Editing a nanobody against a nickel-type superoxide dismutase maturation protease

The target, this protease from Blastocatellia or possibly one domain of it: MNGTLRKSTWQERLRFYSGFYFGFPRLRQLKIQGNSMSPTIEDGEIVLYVPRVEVKVGDIVLMPHPFKKSVKIVKRLSEIHPGGRLTLVGDNPAESTDSRTFGTISINSVQGRIECKW

The starting nanobody: EVQLVESGGGLVQTGDSLRLSCAASGSISDFYIVAWFRQAPGKQRELVARVAIDGSLLYADFAKVRFTISRDTAKQTVYLQMSSLRPEDTAVYYCAVDRNDRSYWGQGTQVTVSS

In silico complex, binder last:
């Protein structure tokens, strides 16, 4: 498990603010709730993500909860299977509900990739 | 905020049945997923069975025929009915729930199956 998520650079923060101010941000902000990605991302931390991008094994991805679509979850992409099925795991297995519980998820459900924490 | 207490474990013989219970503080009707996991000595924790809020079920291959997960919302309790127990089922069994993408776990109950 990767135990850290890099912090944003000053250039990324400037790009986030300028994009937000002008209405076309490439990076988006998300406040993390829960401990499923601890210690990589702690409860209450703010992260930046890129919406609608290609993902690869090892990426941290944003998607809707499979049984409550209004709830967003953030998990690590552990495996990509034939037919675009994903195995997702939290970095904190003791406190993560993920593919070990809910099974594989369609790649079409991915809404973004986490790049860094603020 | 959610407390889970497992009970019903113990020492049994091969071929016996055993029902595990998991009492939850608060309403279990709001849990997106309710699950049983187990961890045998020297092994990683593994899913036994889960039921989602929409009623969908998932069982591990070893459990599909012999184990049944269920919920009783009136008693705020989750059950795991185990039958035809084998020595390889020896493990600590954990109840787990998912609510608002937060996981809550019990302390576990020991099941030991003698040959």
């Amino acid at each position: 498990m990767n135990g850290t998520l890099r912090k944003s650079t000053w250039q990324e923060r400037l790009r986030f603010y300028s994009g937000f101010y002008f209405g076309f941000p490439r990076l988006r902000q998300l406040k993390i709730q829960g401990n499923s990605m601890s210690p990589t991302i702690e409860d209450g931390e703010i992260v930046l993500y890129v919406p609608r991008v290609e993902v690869k094994v090892g990426d941290i991805v944003l998607m809707p909860h499979p049984f409550k679509k209004s709830v967003k979850i953030v998990k690590r992409l552990s495996e990509i299977h034939p037919g675009g099925r994903l195995t997702l795991v939290g970095d904190n297995p003791a406190e993560s509900t993920d593919s070990r519980t809910f099974g594989t998820i369609s790649i079409n459900s991915v809404q973004g990739r986490i790049e860094c924490k603020w | 905020e959610v407390q889970l207490v497992e009970s019903g474990g113990g020492l049994v013989q091969t071929g016996d049945s055993l029902r595990l219970s998991c009492a939850a503080s608060g309403s279990i009707s709001d849990f997106y997923i309710v699950a049983w996991f187990r961890q045998a000595p020297g092994k990683q924790r593994e899913l036994v069975a889960r039921v989602a809020i929409d009623g969908s079920l998932l069982y591990a291959d070893f459990a599909k025929v012999r184990f049944t997960i269920s919920r009783d919302t009136a008693k705020q309790t989750v059950y795991l009915q185990m039958s035809s127990l084998r020595p390889e089922d020896t493990a600590v069994y954990y109840c787990a729930v998912d609510r608002n993408d937060r996981s809550y776990w019990g302390q576990g109950t020991q099941v030991t199956v003698s040959s």

The site is mostly loops, with some strand and helix. The binder's Ile33 packs against target His65, Phe67, Thr101 and Phe102, while its CDR2 residues Arg50, Ala52, Ile53 and Asp54 gather around that same Phe67. CDR3 supplies hydrogen bonds to target His65, Glu95 and Thr97, and salt bridges to target Asp43 and Lys75.

The structures and binding effects described here, however plausible, are computed and have not been measured. Numbering is sequential along each chain and follows no antibody scheme. Residues are the binder's unless marked as the target's. Each mutant is built on, and compared with, the best design so far, called the template.

The first mutant combines p.Tyr32Trp and p.Ala35Tyr in CDR1 and is predicted to bind far worse. Tyr32 lies against target His65, Lys68 and Val71, and Ala35 just grazes target Thr101. Both side chains grow, so crowding is plausible, but there is no reliable model of the complex to check.

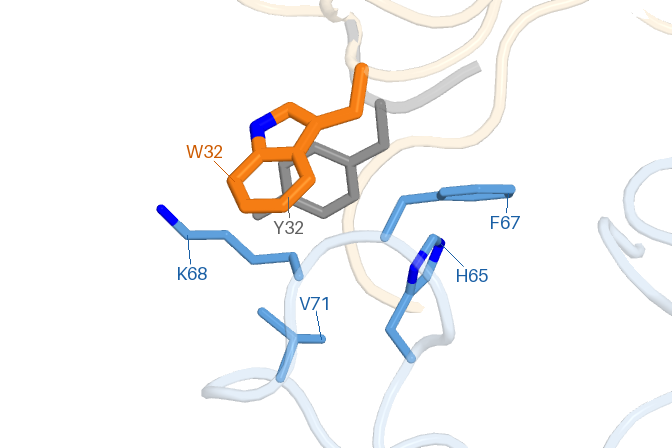
p.Tyr32Trp overlaid on the template's pose near target His65, Lys68 and Val71, with the old side chain gray, the new one orange and target residues blue. These views use one predicted model apiece and draw its polar contacts as dashes; only those that persist from model to model count as bonds in the text.

With p.Ile53Phe and p.Asp101Leu, predicted binding is again far worse. Ile53 rests on target Phe67, and Asp101 pairs with target Lys75. Leucine cannot make that salt bridge, though the mutant's placement is too uncertain to show which edit hurts.

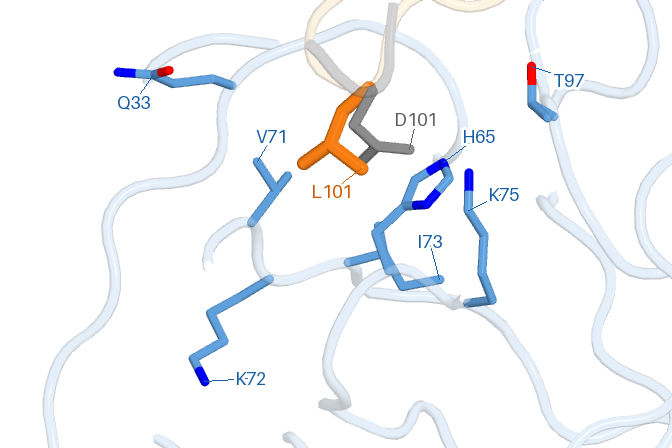
p.Asp101Leu overlaid on the template's pose near target Ile73 and Lys75.

The pair p.Ile33Val and p.Arg50Gln is predicted to bind much worse. Both original residues touch target Phe67 and Thr101, and Arg50 hydrogen-bonds to the latter's backbone. No dependable complex emerges; shortening both may leave this shared patch underfilled.

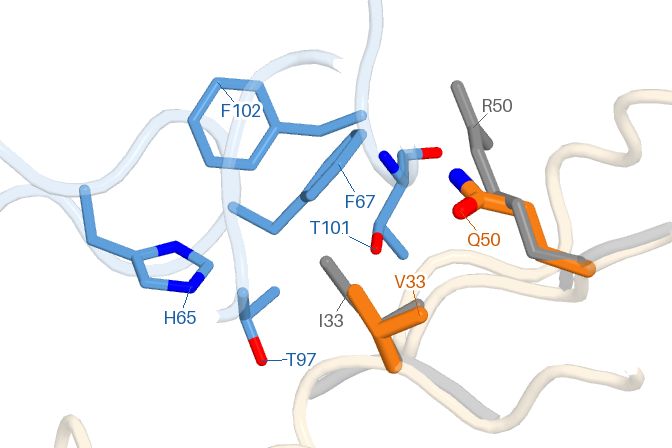
p.Ile33Val and p.Arg50Gln overlaid on the template's pose near target Phe67 and Thr101.

A mutant carrying p.Leu58Lys and p.Asp101Asn is predicted to bind far better and becomes the template. Position 101 trades its contacts with target Ile73 and Lys75 for packing on target Gln33 and a hydrogen bond to the backbone of target Lys72, which suits a neutral amide. Arg102 gains target Gly34, while Asp54 eases off target Phe67. Leu58 hardly reaches the target and Lys58 makes no lasting contact, so how the two edits share the gain is unclear.

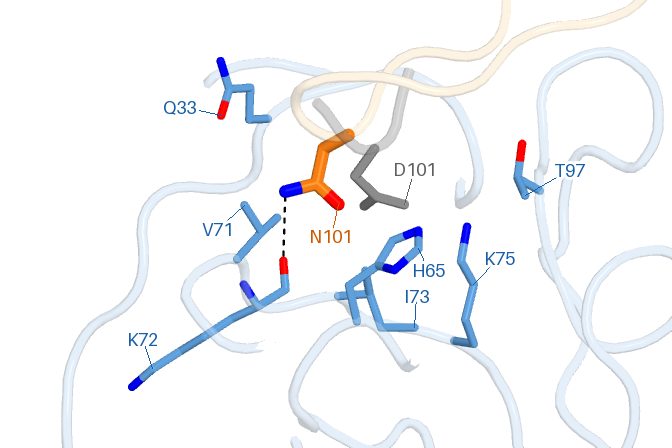
p.Asp101Asn beside target Gln33, Lys72, Ile73 and Lys75.

Adding p.Tyr32Leu and p.Ser103Leu leaves predicted binding about the same, and the template stands. Leu32 keeps target His65 and Lys68 but loses target Val71. Leu103 gives up serine's hydrogen bonds to target Glu95 and Thr97 and lies along target Glu95 and Ser96. Asn101 also loses its backbone bond. New packing may roughly offset these losses.

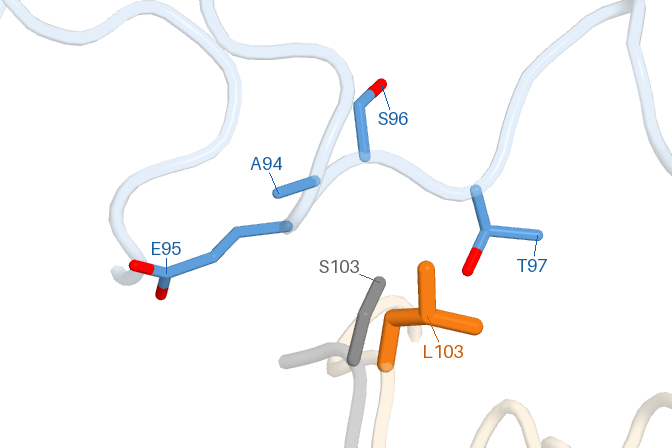
p.Ser103Leu beside target Glu95, Ser96 and Thr97.

Next, p.Ile53Val with p.Asp98Leu is predicted to bind far worse, with no trustworthy placement. Asp98 hydrogen-bonds to target His65, which a leucine side chain cannot do, and valine may reach target Phe67 less well than Ile53 does.

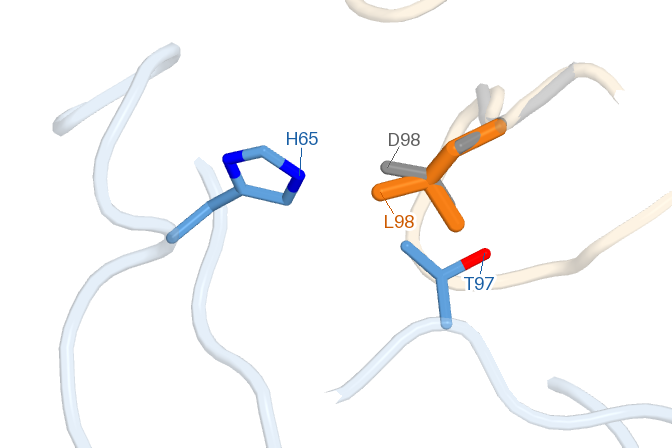
p.Asp98Leu overlaid on the template's pose near target His65 and Thr97.

For p.Ile33Thr with p.Asn101Asp, the prediction is far worse binding, and the new contacts cannot be established. Threonine brings a hydroxyl to a position among the target's aromatic rings, and aspartate reverses part of the earlier successful pair. Either could contribute.

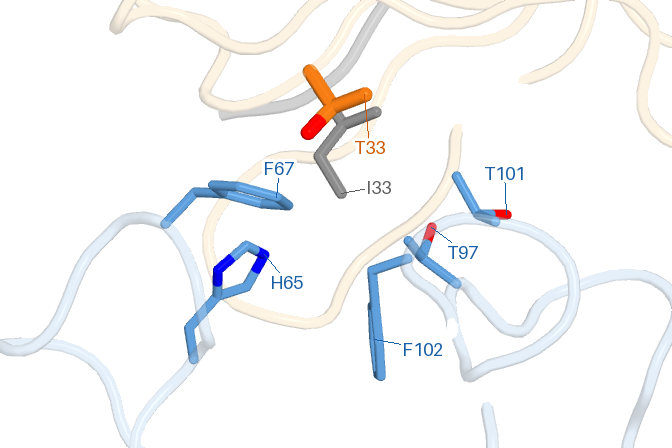
p.Ile33Thr overlaid on the template's pose near target His65, Phe67 and Phe102.

Together, p.Tyr32Phe, p.Ile33Ser, p.Arg50Ser and p.Arg102Gln give a mutant predicted to bind much worse. It has no convincing bound arrangement. The serines probably strip packing from target Phe67 and Thr101, and glutamine cannot retain Arg102's salt bridge to target Asp43.

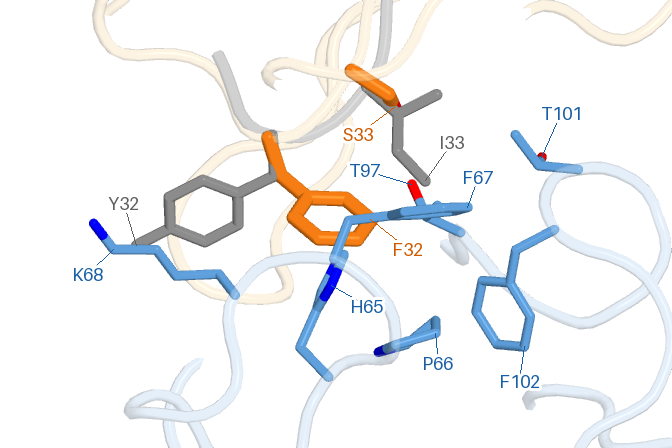
p.Ile33Ser and p.Tyr32Phe overlaid on the template's pose near target His65, Phe67 and Lys68.

The mutant with p.Ala35Ser, p.Arg50Val, p.Asp54Phe and p.Asp98Ser is also predicted to bind far worse and cannot be placed reliably. Ala35 and Asp54 only brush the target, so the likelier causes are losing Arg50's reach to target Thr101 and Asp98's bond to target His65.

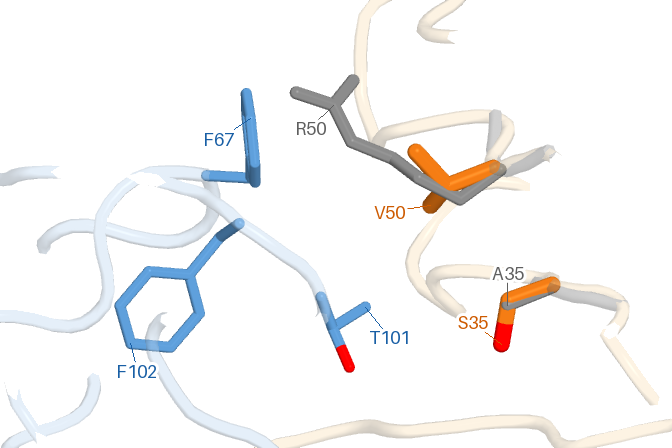
p.Arg50Val and p.Ala35Ser overlaid on the template's pose near target Phe67, Thr101 and Phe102.

Combining p.Ile33Val and p.Ser103Phe makes predicted binding worse. Valine, one carbon smaller, holds target Phe67 and Thr101 but loses target His65 and Phe102. Phe103 covers target Glu95 through Thr97 without serine's hydrogen bonds. Asp98 gains a bond to target Thr97, while Asn101 loses its bond to target Lys72. The additions apparently fall short of the losses.

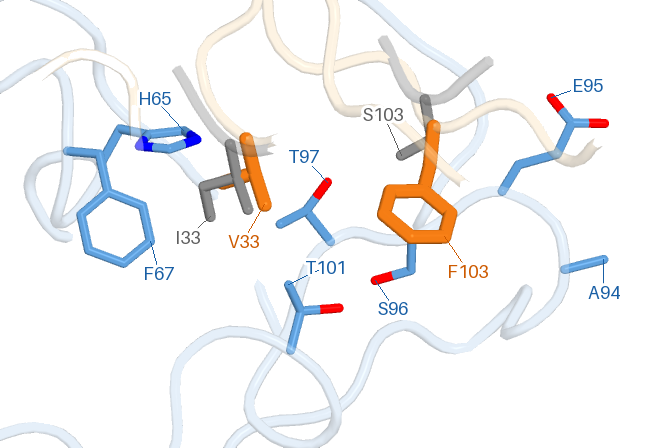
p.Ser103Phe and p.Ile33Val beside target His65, Phe67, Glu95 and Thr97.

With p.Tyr32Trp and p.Arg102Ser, the nanobody is predicted to bind far worse. Tryptophan touches the same target residues as tyrosine, whereas Ser102 loses both target Gly34 and the salt bridge to target Asp43. Asn101 also leaves target Gln33. The contacts point toward the missing arginine, although they do not clear tryptophan.

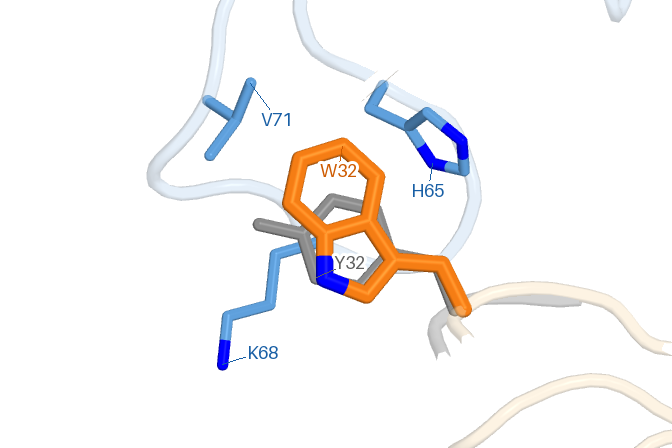
p.Tyr32Trp beside target His65, Lys68 and Val71.

The set p.Tyr32Met, p.Ile33Val, p.Asp98Ser and p.Asn101His is predicted to bind much worse and yields no credible complex. Positions 32, 33 and 98 all contact target His65 in the template, so changing them together may dismantle the support around that ring.

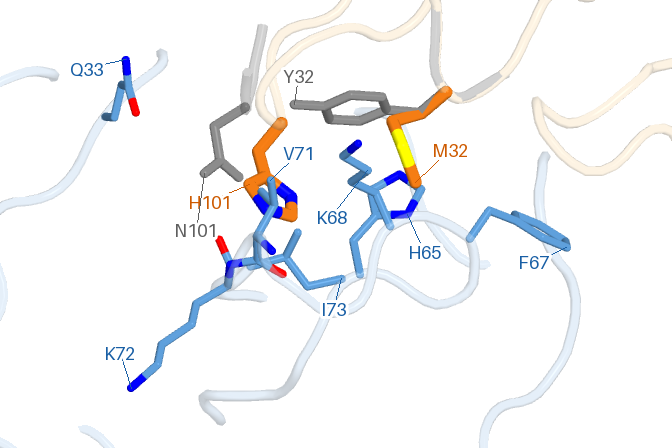
p.Asn101His and p.Tyr32Met overlaid on the template's pose near target Gln33, His65 and Lys72.

The set p.Tyr32Leu, p.Gly55Asp, p.Ser56Asp and p.Asn101Asp is predicted to bind better, and all four edits carry forward. Asp56 now packs against target Phe67, which serine only grazes, while Ile53 lets go of it. Asp101 recovers target Ile73 and the salt bridge to target Lys75, so aspartate here is compatible with improvement. Leu32 drops target Val71 as Asn100 picks it up, Asp98 adds a bond to target Thr97, and Arg102 leaves target Gly34. Asp55 has no persistent contact. No single edit can take the credit.

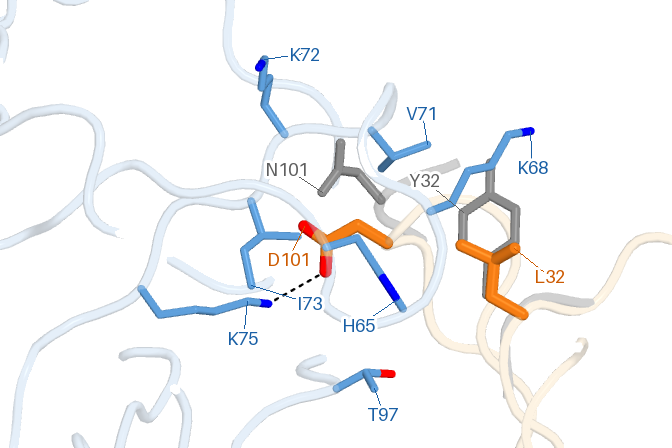
p.Asn101Asp and p.Tyr32Leu beside target His65, Lys68, Ile73 and Lys75.

On this template, p.Ile33Phe with p.Asn100Asp is predicted to bind far worse. Phe33 reaches target Thr97 but loses target His65 and Phe102, while position 100 stays on target Val71. Asp56, Asp98 and Ser103 lose packing as Trp105 gains some, suggesting that the larger ring shifts the fit. The added charge may also matter.

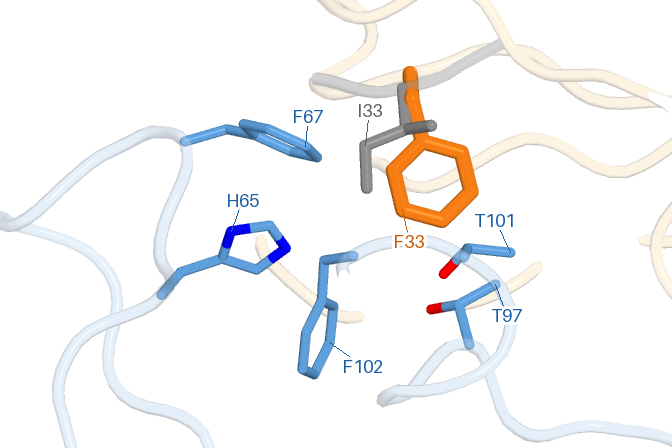
p.Ile33Phe beside target His65, Phe67, Thr97 and Phe102.

Much worse binding is predicted for p.Leu32Tyr with p.Ile33Gln, and the mutant's position on the target is unresolved. Tyrosine is accommodated in earlier templates, so suspicion falls on the polar amide replacing isoleucine between target Phe67 and Phe102.

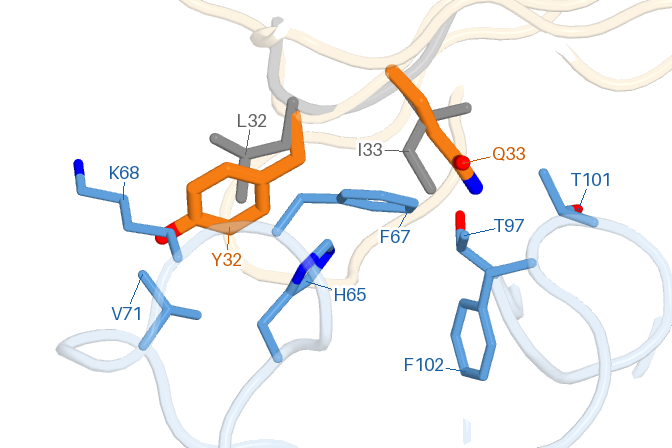
p.Ile33Gln and p.Leu32Tyr overlaid on the template's pose near target His65, Phe67 and Phe102.

The mutant bearing p.Lys58Leu and p.Ser103Glu is predicted to bind far worse, without a dependable structure. Glutamate would put negative charge beside target Glu95, where serine makes a backbone hydrogen bond, so repulsion is plausible. Lys58 only skims target Thr101, but may matter in ways the contacts do not show.

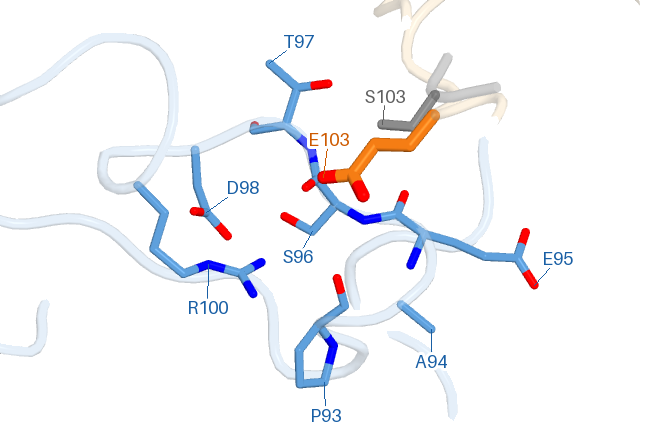
p.Ser103Glu overlaid on the template's pose near target Glu95, Ser96 and Thr97.

Introducing p.Ile33Arg and p.Asp56Leu makes predicted binding far worse and leaves no reliable complex. Both positions contact target Phe67 in the template, and a long, charged arginine probably fits poorly into isoleucine's largely nonpolar space.

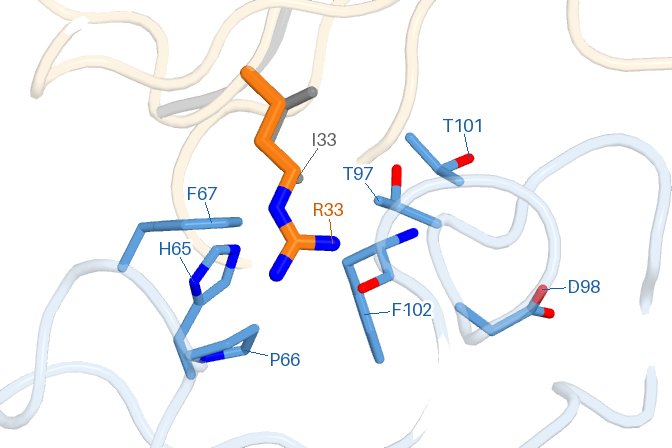
p.Ile33Arg overlaid on the template's pose near target His65, Phe67 and Phe102.

The pair p.Leu32Thr and p.Ser103Leu is predicted to bind better and is kept. Thr32 retains target His65 and exchanges target Lys68 for target Phe67. Leu103 again gives up hydrogen bonds and packs along target Glu95 and Ser96. The same leucine brings no net gain in the earlier mutant with p.Tyr32Leu, so the benefit may come from threonine or from the changed background.

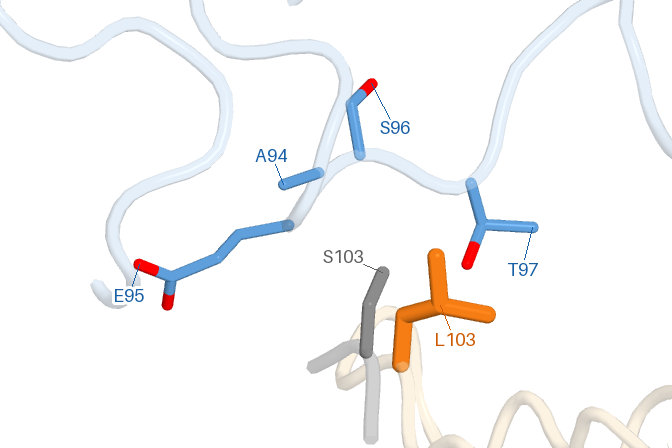
p.Ser103Leu beside target Ala94, Glu95, Ser96 and Thr97.

That mutant is the best design overall: EVQLVESGGGLVQTGDSLRLSCAASGSISDFTIVAWFRQAPGKQRELVARVAIDDDLKYADFAKVRFTISRDTAKQTVYLQMSSLRPEDTAVYYCAVDRNDRLYWGQGTQVTVSS

It differs from the start by p.Tyr32Thr, p.Gly55Asp, p.Ser56Asp, p.Leu58Lys and p.Ser103Leu, and is predicted to bind far better, with a confidently modelled interface.

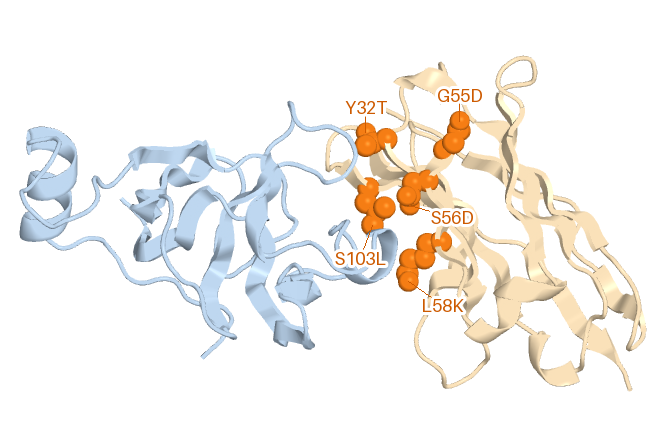
The final complex, with the target pale blue, the binder pale orange and side chains that differ from the start as orange spheres.

The predictions favor a binder that closely surrounds target His65, Phe67 and Thr101. Ile33 provides a medium-sized, branched hydrophobic side chain at the center. Arg50 adds long packing contacts and hydrogen bonds to the backbone of target Thr101 and Phe102, and Asp98 offers a carboxylate to target His65 and Thr97. Every mutant altering one of these three binder positions is predicted to bind worse, though always in company with other edits. Thr32, Ala52 and Asp56 complete the packing around target Phe67.

The edges allow more choice. Position 101 can carry aspartate for target Lys75 or asparagine for the neighboring target backbone, depending on background. Position 103 accepts hydrogen-bonding serine or packing leucine, and Asn100 ends up bonding to target Lys68. Arg102's role is less certain: both mutants replacing it fare badly, yet it is not among the final contacts. The predictions argue against resizing Ile33 or making it polar, shortening Arg50 and removing Asp98's carboxylate, and more tentatively against tryptophan at 32 or an acidic residue at 103.